# Mutating a minibinder against an Erwiniaceae lipoprotein

The target is a lipoprotein from Erwiniaceae.

Target sequence: MKKIMLLFLLILASCGSGDKLQFNLPGDANITLNSICINAKSGEILSYYLLSSSVNQYKKPLSMEDDIQKFYPNMCVFSRFEKNESYTLIYILDQKKYRVEFRVDHEGNIIKKFR

Starting binder, 74 residues: MEKLVKEVAEMAKARYLAQGGNQSVKELVQDAFEVLVDRIKEEGLEVEPEDLQDLNHKLRGRIKKFVGASSSSQ

All structures and binding effects described here are computed, not measured.

## Round 1: Glu34Met, Glu50Phe and Asp54Ile

Problem: The starting design is the reference. In binder helix 2, Glu34 packs on the target's Lys59. In helix 3, Glu50 hydrogen-bonds to Arg99 through its backbone, near the like-charged Glu101. Asp54 contacts Leu21 and Gln22, hydrogen-bonds to the backbone of Gln22 and Phe23, and forms a salt bridge with Arg99. Is binding predicted to be preserved in the triple variant?

Solution: No, predicted binding is greatly reduced, and the reference stays. The model finds no reliable placement for the binder, so there are no new contacts to read. Replacing three acids with greasy side chains probably costs favorable charge, but the round cannot say which mutation matters most.

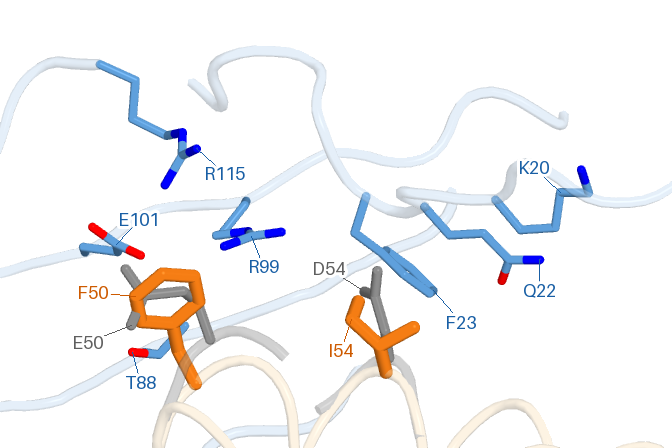
Close-up of Asp54Ile and Glu50Phe near the target's Gln22, Phe23, Arg99, Glu101 and Arg115; old side chains are gray, new ones orange and target residues blue. The close-ups each come from a single predicted structure, whose polar contacts are dashed; the discussion ignores those that don't recur across predictions.

## Round 2: Phe33Met

Problem: Phe33, in binder helix 2, lays its aromatic side chain against the target's Lys59. Is Phe33Met predicted to improve binding, or is it a liability?

Solution: It is a serious liability in the prediction, and Phe33 stays. Again the model gives no dependable pose, so the contacts cannot explain the loss. Methionine is greasy too, but it lacks an aromatic ring, which may be what Lys59 favors.

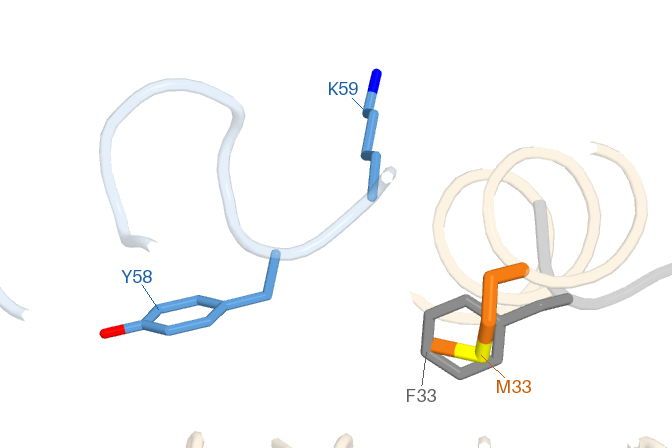
Close-up of Phe33Met with the target's Tyr58 and Lys59.

## Round 3: His57Tyr

Problem: His57, in binder helix 3, packs against the target's Phe23, Tyr48 and Ile92. If you were deciding whether to order the His57Tyr variant, would you expect it to bind better or worse than the reference?

Solution: Better, and by a large predicted margin, so Tyr57 is carried forward. It keeps all three contacts and adds the target's Gln22 and Lys97. Elsewhere, binder Arg60 gains a salt bridge with Asp67, while Asp54 loses its hydrogen bond to the backbone of Phe23. The larger aromatic side chain probably helps by covering more of the target.

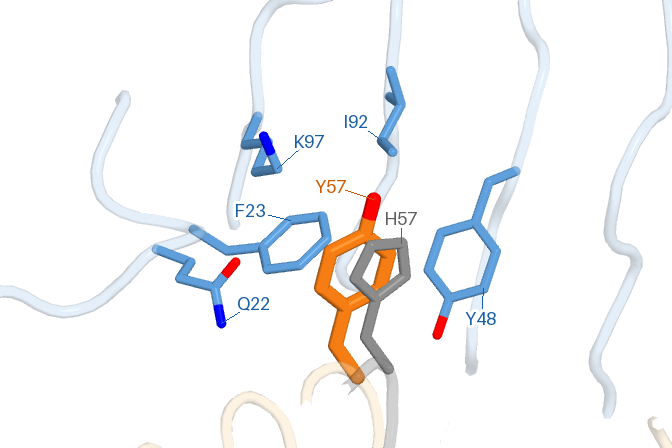
Close-up of His57Tyr with the target's Gln22, Phe23, Tyr48, Ile92 and Lys97.

## Round 4: Asn56Phe

Problem: Asn56, next to Tyr57 in binder helix 3, packs on the target's Leu50. Is Asn56Phe predicted to strengthen or weaken the complex?

Solution: It weakens it in the prediction, and Asn56 stays. Phe56 still touches Leu50 and also reaches the target's Pro61 and Met64. The contact list grows while the outcome worsens, so the contacts do not explain this result.

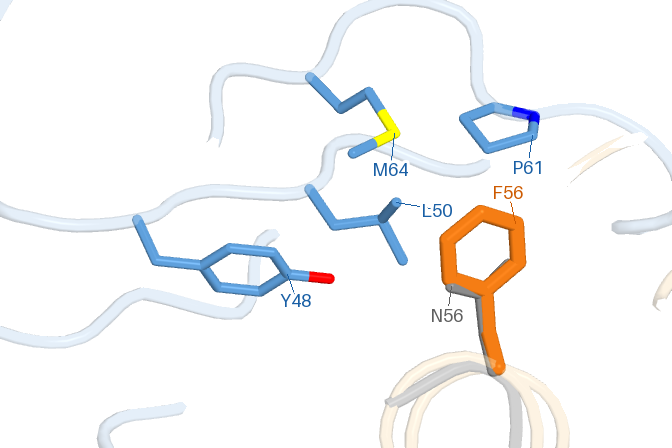
Close-up of Asn56Phe with the target's Tyr48, Leu50, Pro61 and Met64.

## Round 5: Lys41Glu

Problem: Lys41 lies in binder helix 2 and makes no steady contact with the target. Should we expect Lys41Glu to leave predicted binding intact, or change it?

Solution: It leaves predicted binding about the same, so the mutation is not carried forward. Glu41 does form a salt bridge with the target's Lys59, but binder Asp38 loses its own salt bridge there and Glu34 stops packing on it. Glu50 also loses a salt bridge with Arg115. The likely reason is that the new acid replaces existing contacts with Lys59 more than it adds to them.

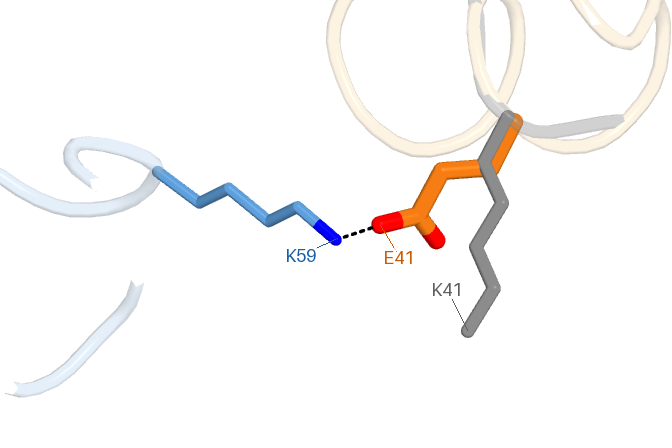
Close-up of Lys41Glu with the target's Lys59, the old binder laid onto the new pose.

## Round 6: Glu34Ile

Problem: Glu34, in binder helix 2, packs on the target's Lys59. Is binding predicted to be preserved when Glu34Ile is made alone?

Solution: No, it is predicted to be reduced, and Glu34 stays. Ile34 makes only slight contact with Lys59. Isoleucine has no negative charge to offer the positive lysine, which probably accounts for at least part of the loss.

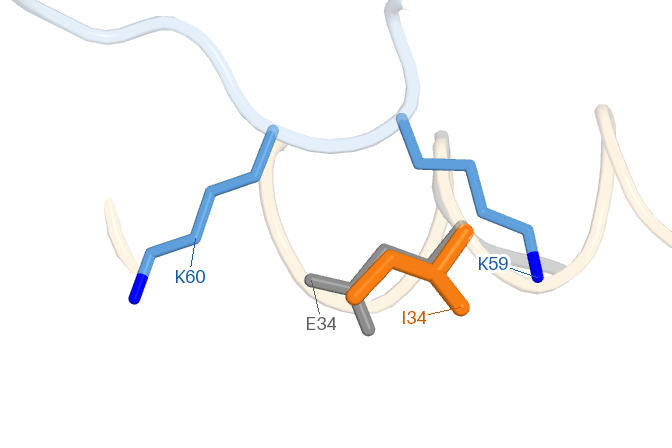
Close-up of Glu34Ile with the target's Lys59 and Lys60.

## Round 7: Met1Leu, Gln53Phe and Lys64Tyr

Problem: Met1, in a binder loop, has no steady target contact. In helix 3, Gln53 packs on the target's Ser52, Thr88 and Ile90, while Lys64 forms salt bridges with Asp66 and Asp67. Is this combination predicted to improve binding, or is it a liability?

Solution: It is a large liability in the prediction, and none of the three is kept. Leu1 still touches nothing steadily. Phe53 keeps its contacts and adds the target's Tyr58, which binder Leu52 now meets too. Tyr64 has only a hydrogen bond to Asp66. Losing a positive charge beside two target acids may contribute, but the mutations are not separated.

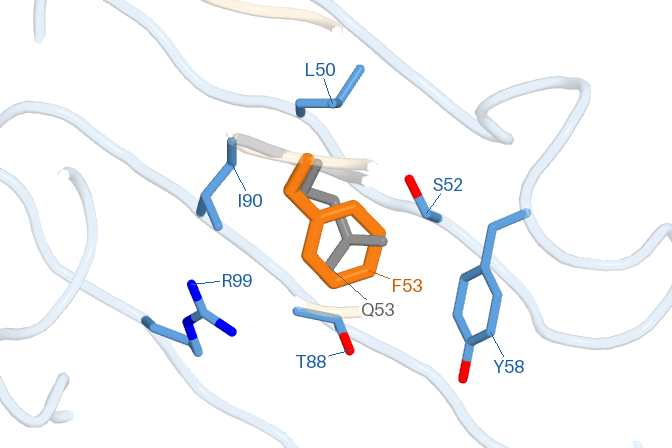
Close-up of Gln53Phe with the target's Leu50, Ser52, Tyr58, Thr88, Ile90 and Arg99.

## Round 8: Phe33Trp, Asp54Gly and Arg60Gln

Problem: Phe33 packs on the target's Lys59. Asp54 packs on Leu21 and Gln22, hydrogen-bonds to the backbone of Gln22 and forms a salt bridge with Arg99. Arg60, also in binder helix 3, packs on Tyr48 and Asp66 and forms salt bridges with Asp66 and Asp67. Would you order this variant expecting it to bind better or worse than the reference?

Solution: Worse, with a large predicted drop, so the reference stands. Trp33 still packs on Lys59 and gains a hydrogen bond to the backbone of Tyr58. Gly54 has no steady contact, and Gln60 keeps only Asp66, now through packing and a hydrogen bond. Binder Gln53 gains a hydrogen bond to Ser52. The lost salt bridges at 54 and 60 are a plausible cause, though the round cannot divide the blame.

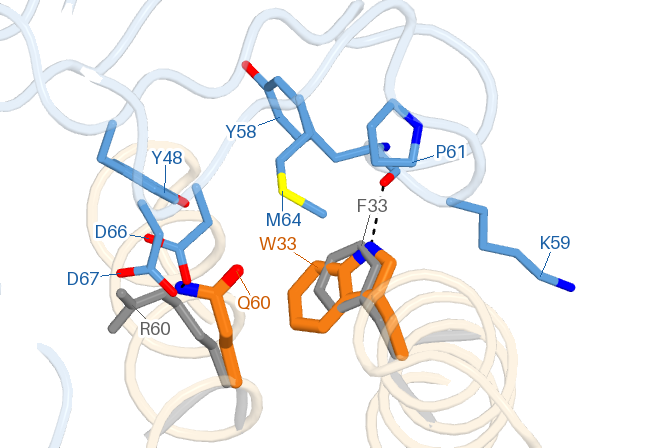
Close-up of Arg60Gln and Phe33Trp with the target's Tyr48, Tyr58, Lys59, Pro61, Met64, Asp66 and Asp67.

## Round 9: Met11Glu, Leu45His and Glu50Ser

Problem: Met11, in binder helix 1, and Leu45, in a loop, make no steady target contact. Glu50 hydrogen-bonds to Arg99 through its backbone and forms a salt bridge with Arg115, but sits near the like-charged Glu101. Is this trio predicted to strengthen or weaken the complex?

Solution: It strengthens it in the prediction, and all three mutations join the reference. Glu11 and His45 still make no steady contact. Ser50 keeps the backbone hydrogen bond, while the salt bridge with Arg115 and the closeness to Glu101 both go. Binder Arg60 also loses its salt bridge with Asp67. The contacts do not show where the gain comes from, and no single mutation can claim it.

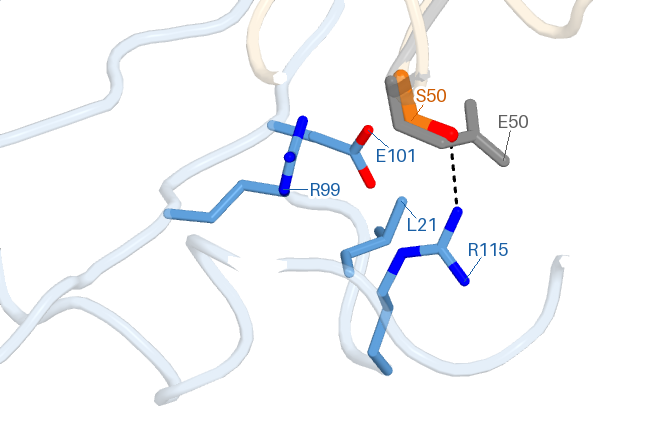
Close-up of Glu50Ser with the target's Leu21, Arg99, Glu101 and Arg115.

## Round 10: Asn56Phe, on the updated reference

Problem: Asn56 still packs on the target's Leu50, but its surroundings now include Tyr57 and the three mutations from round 9. Should we expect Asn56Phe to leave predicted binding intact this time, or change it?

Solution: It changes it for the worse, as predicted before, and Asn56 stays. Phe56 again touches Leu50, Pro61 and Met64. Binder Arg60 regains its salt bridge with Asp67, but Phe33 loses contact with Pro61 and Lys64 loses its salt bridge with Asp66. The bulky ring may disturb its neighbors, though the contacts leave this uncertain.

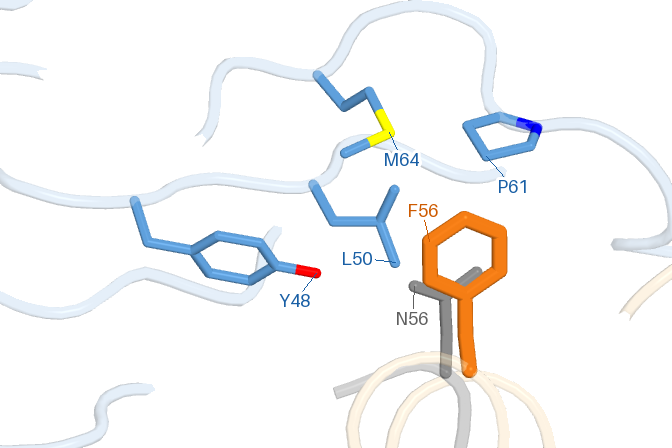
Close-up of Asn56Phe on the updated reference, with the target's Tyr48, Leu50, Pro61 and Met64.

## Round 11: Phe33Ala

Problem: In the current reference, binder Phe33 packs on the target's Lys59 and Pro61. Is binding predicted to be preserved in the Phe33Ala variant?

Solution: No, it is predicted to fall sharply, and Phe33 stays. Ala33 makes only faint contact with Lys59. There are gains elsewhere: binder Lys26 forms a salt bridge with Glu65, Val29 packs on Met64 and Ser50 on Leu21. They do not make up for the change, probably because alanine is too small to replace the ring.

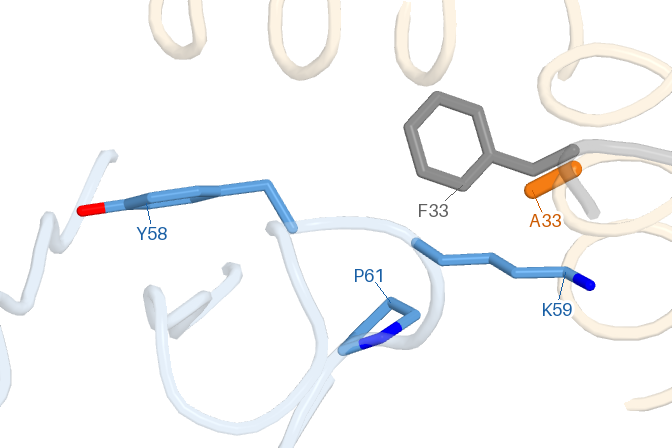
Close-up of Phe33Ala with the target's Tyr58, Lys59 and Pro61.

## Round 12: Gln53Pro

Problem: Gln53, in binder helix 3, packs on the target's Leu50, Ser52, Thr88 and Ile90. Is Gln53Pro predicted to improve binding, or is it a liability?

Solution: It improves predicted binding, and Pro53 joins the reference. It gives up Ser52 but meets Tyr58, keeping the other three contacts. Binder Asp51 now packs on Leu21 and forms a salt bridge with Arg115, though it sits near Glu101. In exchange, Lys26 loses a hydrogen bond to the backbone of Met64, Phe33 loses Pro61 and Asp54 loses Gln22. Proline's compact, nonpolar ring probably suits this largely greasy patch.

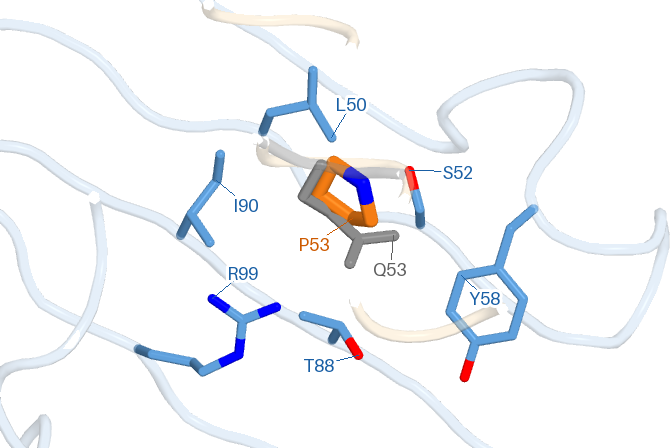
Close-up of Gln53Pro with the target's Leu50, Ser52, Tyr58, Thr88, Ile90 and Arg99.

## Round 13: Lys58Gly

Problem: Lys58, in binder helix 3, only grazes the target's Gln22. Would you order Lys58Gly expecting better or worse binding than the reference?

Solution: Neither; the prediction is about the same, and Lys58 stays. Gly58 has no steady contact with the target. The old side chain contributes little there, so there is probably little to lose.

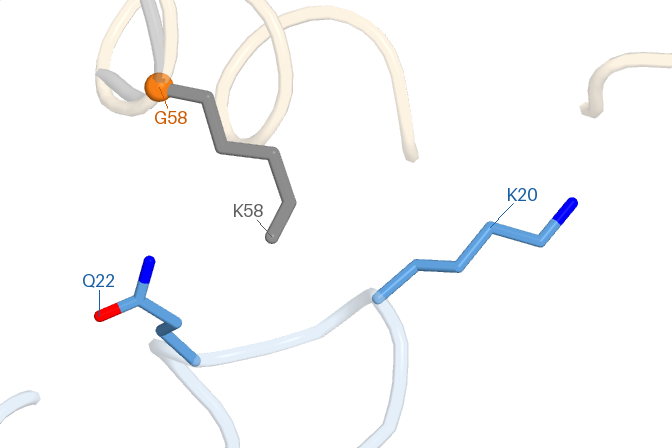
Close-up of Lys58Gly with the target's Lys20 and Gln22.

## Round 14: Ser50Glu

Problem: Binder Ser50 hydrogen-bonds to the target's Arg99 through its backbone, and also to Arg115. Is restoring the original residue with Ser50Glu predicted to strengthen or weaken the complex?

Solution: It does neither, and Ser50 stays. Glu50 keeps the backbone hydrogen bond to Arg99 and packs on Tyr58, but the bond to Arg115 is gone. That exchange may roughly balance. In this context, at least, serine has no clear predicted advantage over glutamate.

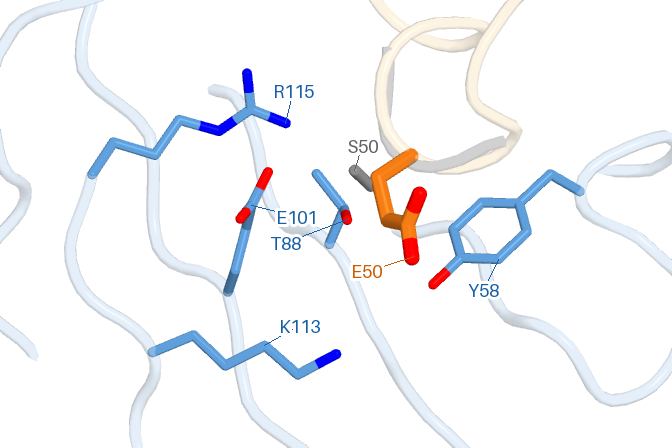
Close-up of Ser50Glu with the target's Tyr58, Thr88, Glu101, Lys113 and Arg115.

## Round 15: Phe33Asp, Lys58Leu and Arg60Ile

Problem: Phe33 packs on the target's Lys59, and Lys58 grazes Gln22. Arg60 packs on Tyr48 and Asp66 and forms salt bridges with Asp66 and Asp67. Should we expect this trio to leave predicted binding intact, or change it?

Solution: It changes it greatly for the worse, and the reference stands. Asp33 only skims Lys59 and Pro61, Leu58 still grazes Gln22, and Ile60 keeps only Tyr48. Binder Lys64 gains a salt bridge with Asp66, but Glu34 no longer packs on Lys59. Losing the ring at 33 and the positive charge at 60 probably hurts, in shares this round cannot measure.

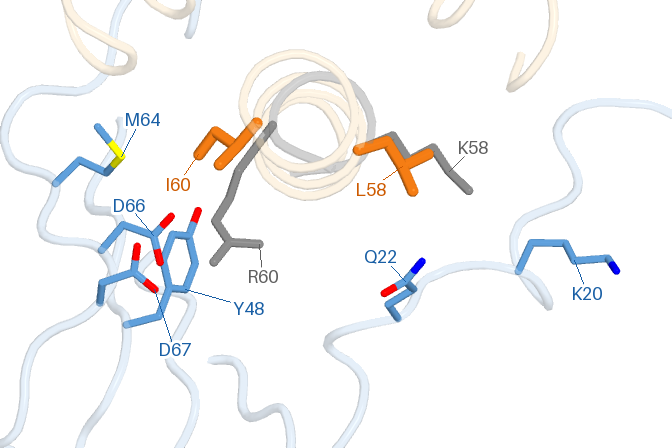
Close-up of Arg60Ile and Lys58Leu with the target's Lys20, Gln22, Tyr48, Met64, Asp66 and Asp67.

## Round 16: Lys26Asp

Problem: Lys26, in binder helix 2, packs on the target's Met64. Is binding predicted to be preserved in the Lys26Asp variant?

Solution: Yes, essentially preserved, but with no gain Lys26 stays. Asp26 makes only slight contact with Met64. Binder Arg60 now packs there instead, giving up Tyr48 and its salt bridge with Asp67, while Lys64 gains one with Asp66. These gains and losses may cancel.

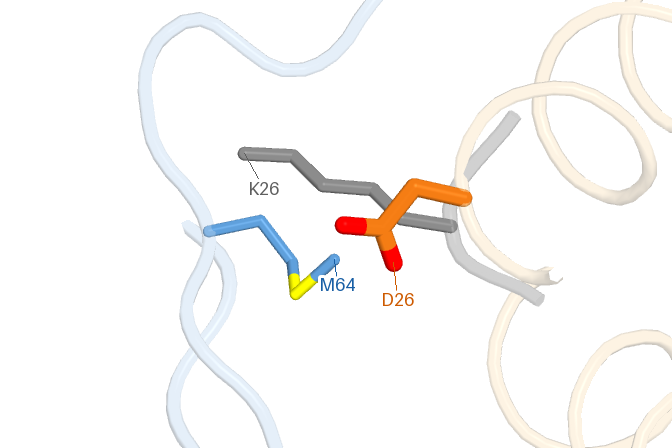
Close-up of Lys26Asp with the target's Met64.

## Round 17: Pro53Ile

Problem: Binder Pro53 packs on the target's Leu50, Tyr58, Thr88 and Ile90. Is Pro53Ile predicted to improve binding, or is it a liability?

Solution: It is a liability in the prediction, and Pro53 stays. Ile53 keeps Leu50, Thr88 and Ile90 but loses Tyr58, and neighboring Leu52 loses Tyr58 as well. Since isoleucine is also greasy, nonpolar character alone is not enough here; the lost contacts with Tyr58 are a likely factor.

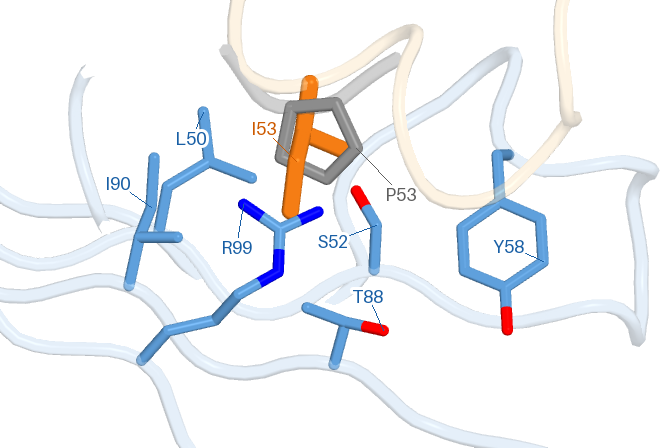
Close-up of Pro53Ile with the target's Leu50, Ser52, Tyr58, Thr88, Ile90 and Arg99.

## Round 18: Lys26Asp, Asp38Glu and Asp54Leu

Problem: Lys26 packs on the target's Met64, and Asp38, also in binder helix 2, forms a salt bridge with Lys59. Asp54 packs on Leu21, hydrogen-bonds to the backbone of Gln22 and Phe23, and forms a salt bridge with Arg99. Would you order this variant expecting better or worse binding than the reference?

Solution: Worse in the prediction, so the reference stands. Asp26 barely meets Met64, Glu38 has no steady contact, and Leu54 packs on Phe23 and Arg99 without the polar bonds. Binder Glu34 loses Lys59 and Ser50 loses both its hydrogen bonds, while Lys64 gains a salt bridge with Asp66. Lys26Asp alone is neutral, so suspicion falls on the lost acid contacts at 38 and 54, which remain unseparated.

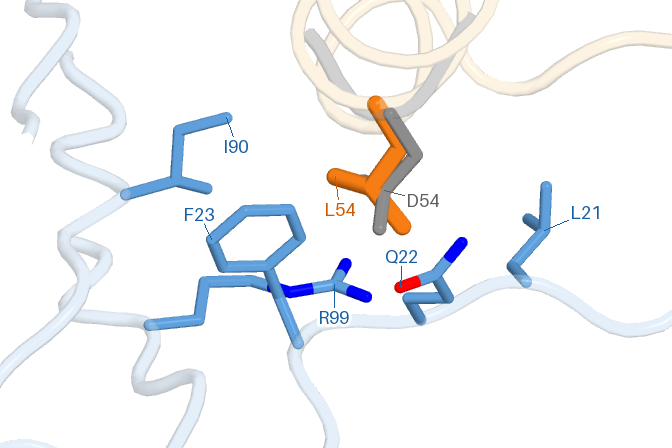
Close-up of Asp54Leu with the target's Leu21, Gln22, Phe23, Ile90 and Arg99.

## Round 19: Ser50Leu

Problem: Binder Ser50 hydrogen-bonds to the target's Arg99 through its backbone, and also to Arg115. Is Ser50Leu predicted to strengthen or weaken the complex?

Solution: It weakens it in the prediction, and Ser50 stays. Leu50 packs on Leu21 and keeps the backbone bond to Arg99, but not the bond to Arg115. Binder Asp51 loses Leu21, its salt bridge with Arg115 and its closeness to Glu101. Lys26 regains a hydrogen bond to the backbone of Met64, and Asp54 and Lys58 pack on Gln22. The loss of both polar links to Arg115 may outweigh those gains.

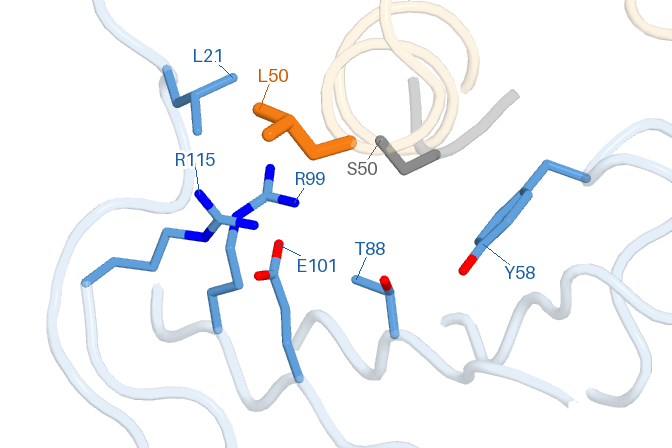
Close-up of Ser50Leu with the target's Leu21, Tyr58, Thr88, Arg99, Glu101 and Arg115.

## The final design

The best design is the reference left standing after round 12. It carries Met11Glu, Leu45His, Glu50Ser, Gln53Pro and His57Tyr, and is predicted to bind far better than the starting design.

Final binder: MEKLVKEVAEEAKARYLAQGGNQSVKELVQDAFEVLVDRIKEEGHEVEPSDLPDLNYKLRGRIKKFVGASSSSQ

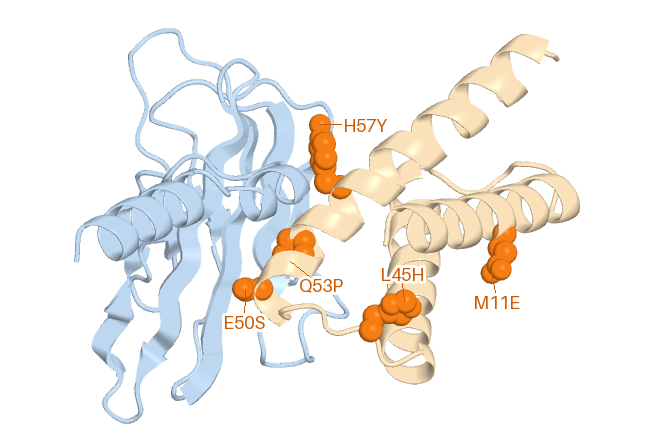
The whole final complex, with the target pale blue, the binder pale orange and the side chains that differ from the start shown as orange spheres.

## What this target wants from a binder

The predictions favor an aromatic anchor at each of two binder positions. Phe33 belongs against the target's Lys59: methionine and alanine each fail badly alone, and tryptophan and aspartate appear only in failing combinations. Tyr57 is the clearest single gain, reaching Gln22, Phe23, Tyr48, Ile92 and Lys97.

Between them, position 53 favors proline over glutamine or isoleucine, against Leu50, Tyr58, Thr88 and Ile90. Position 56 favors asparagine over phenylalanine, a reminder that extra contacts do not guarantee a better prediction.

Charge should complement the target. Glu34 suits Lys59 better than isoleucine does. Keeping Asp54 near Arg99, and Arg60 and Lys64 near Asp66 and Asp67, also looks wise, but replacements there were tried only in combinations. Asp38 carries the same doubt. At position 50, serine and glutamate are about equal, while leucine is worse.

Positions 26, 41 and 58 tolerate the single changes tried, so they offer room for other design needs. What to avoid is trimming the ring at 33, adding bulk at 56, or trading away several charged contacts at once.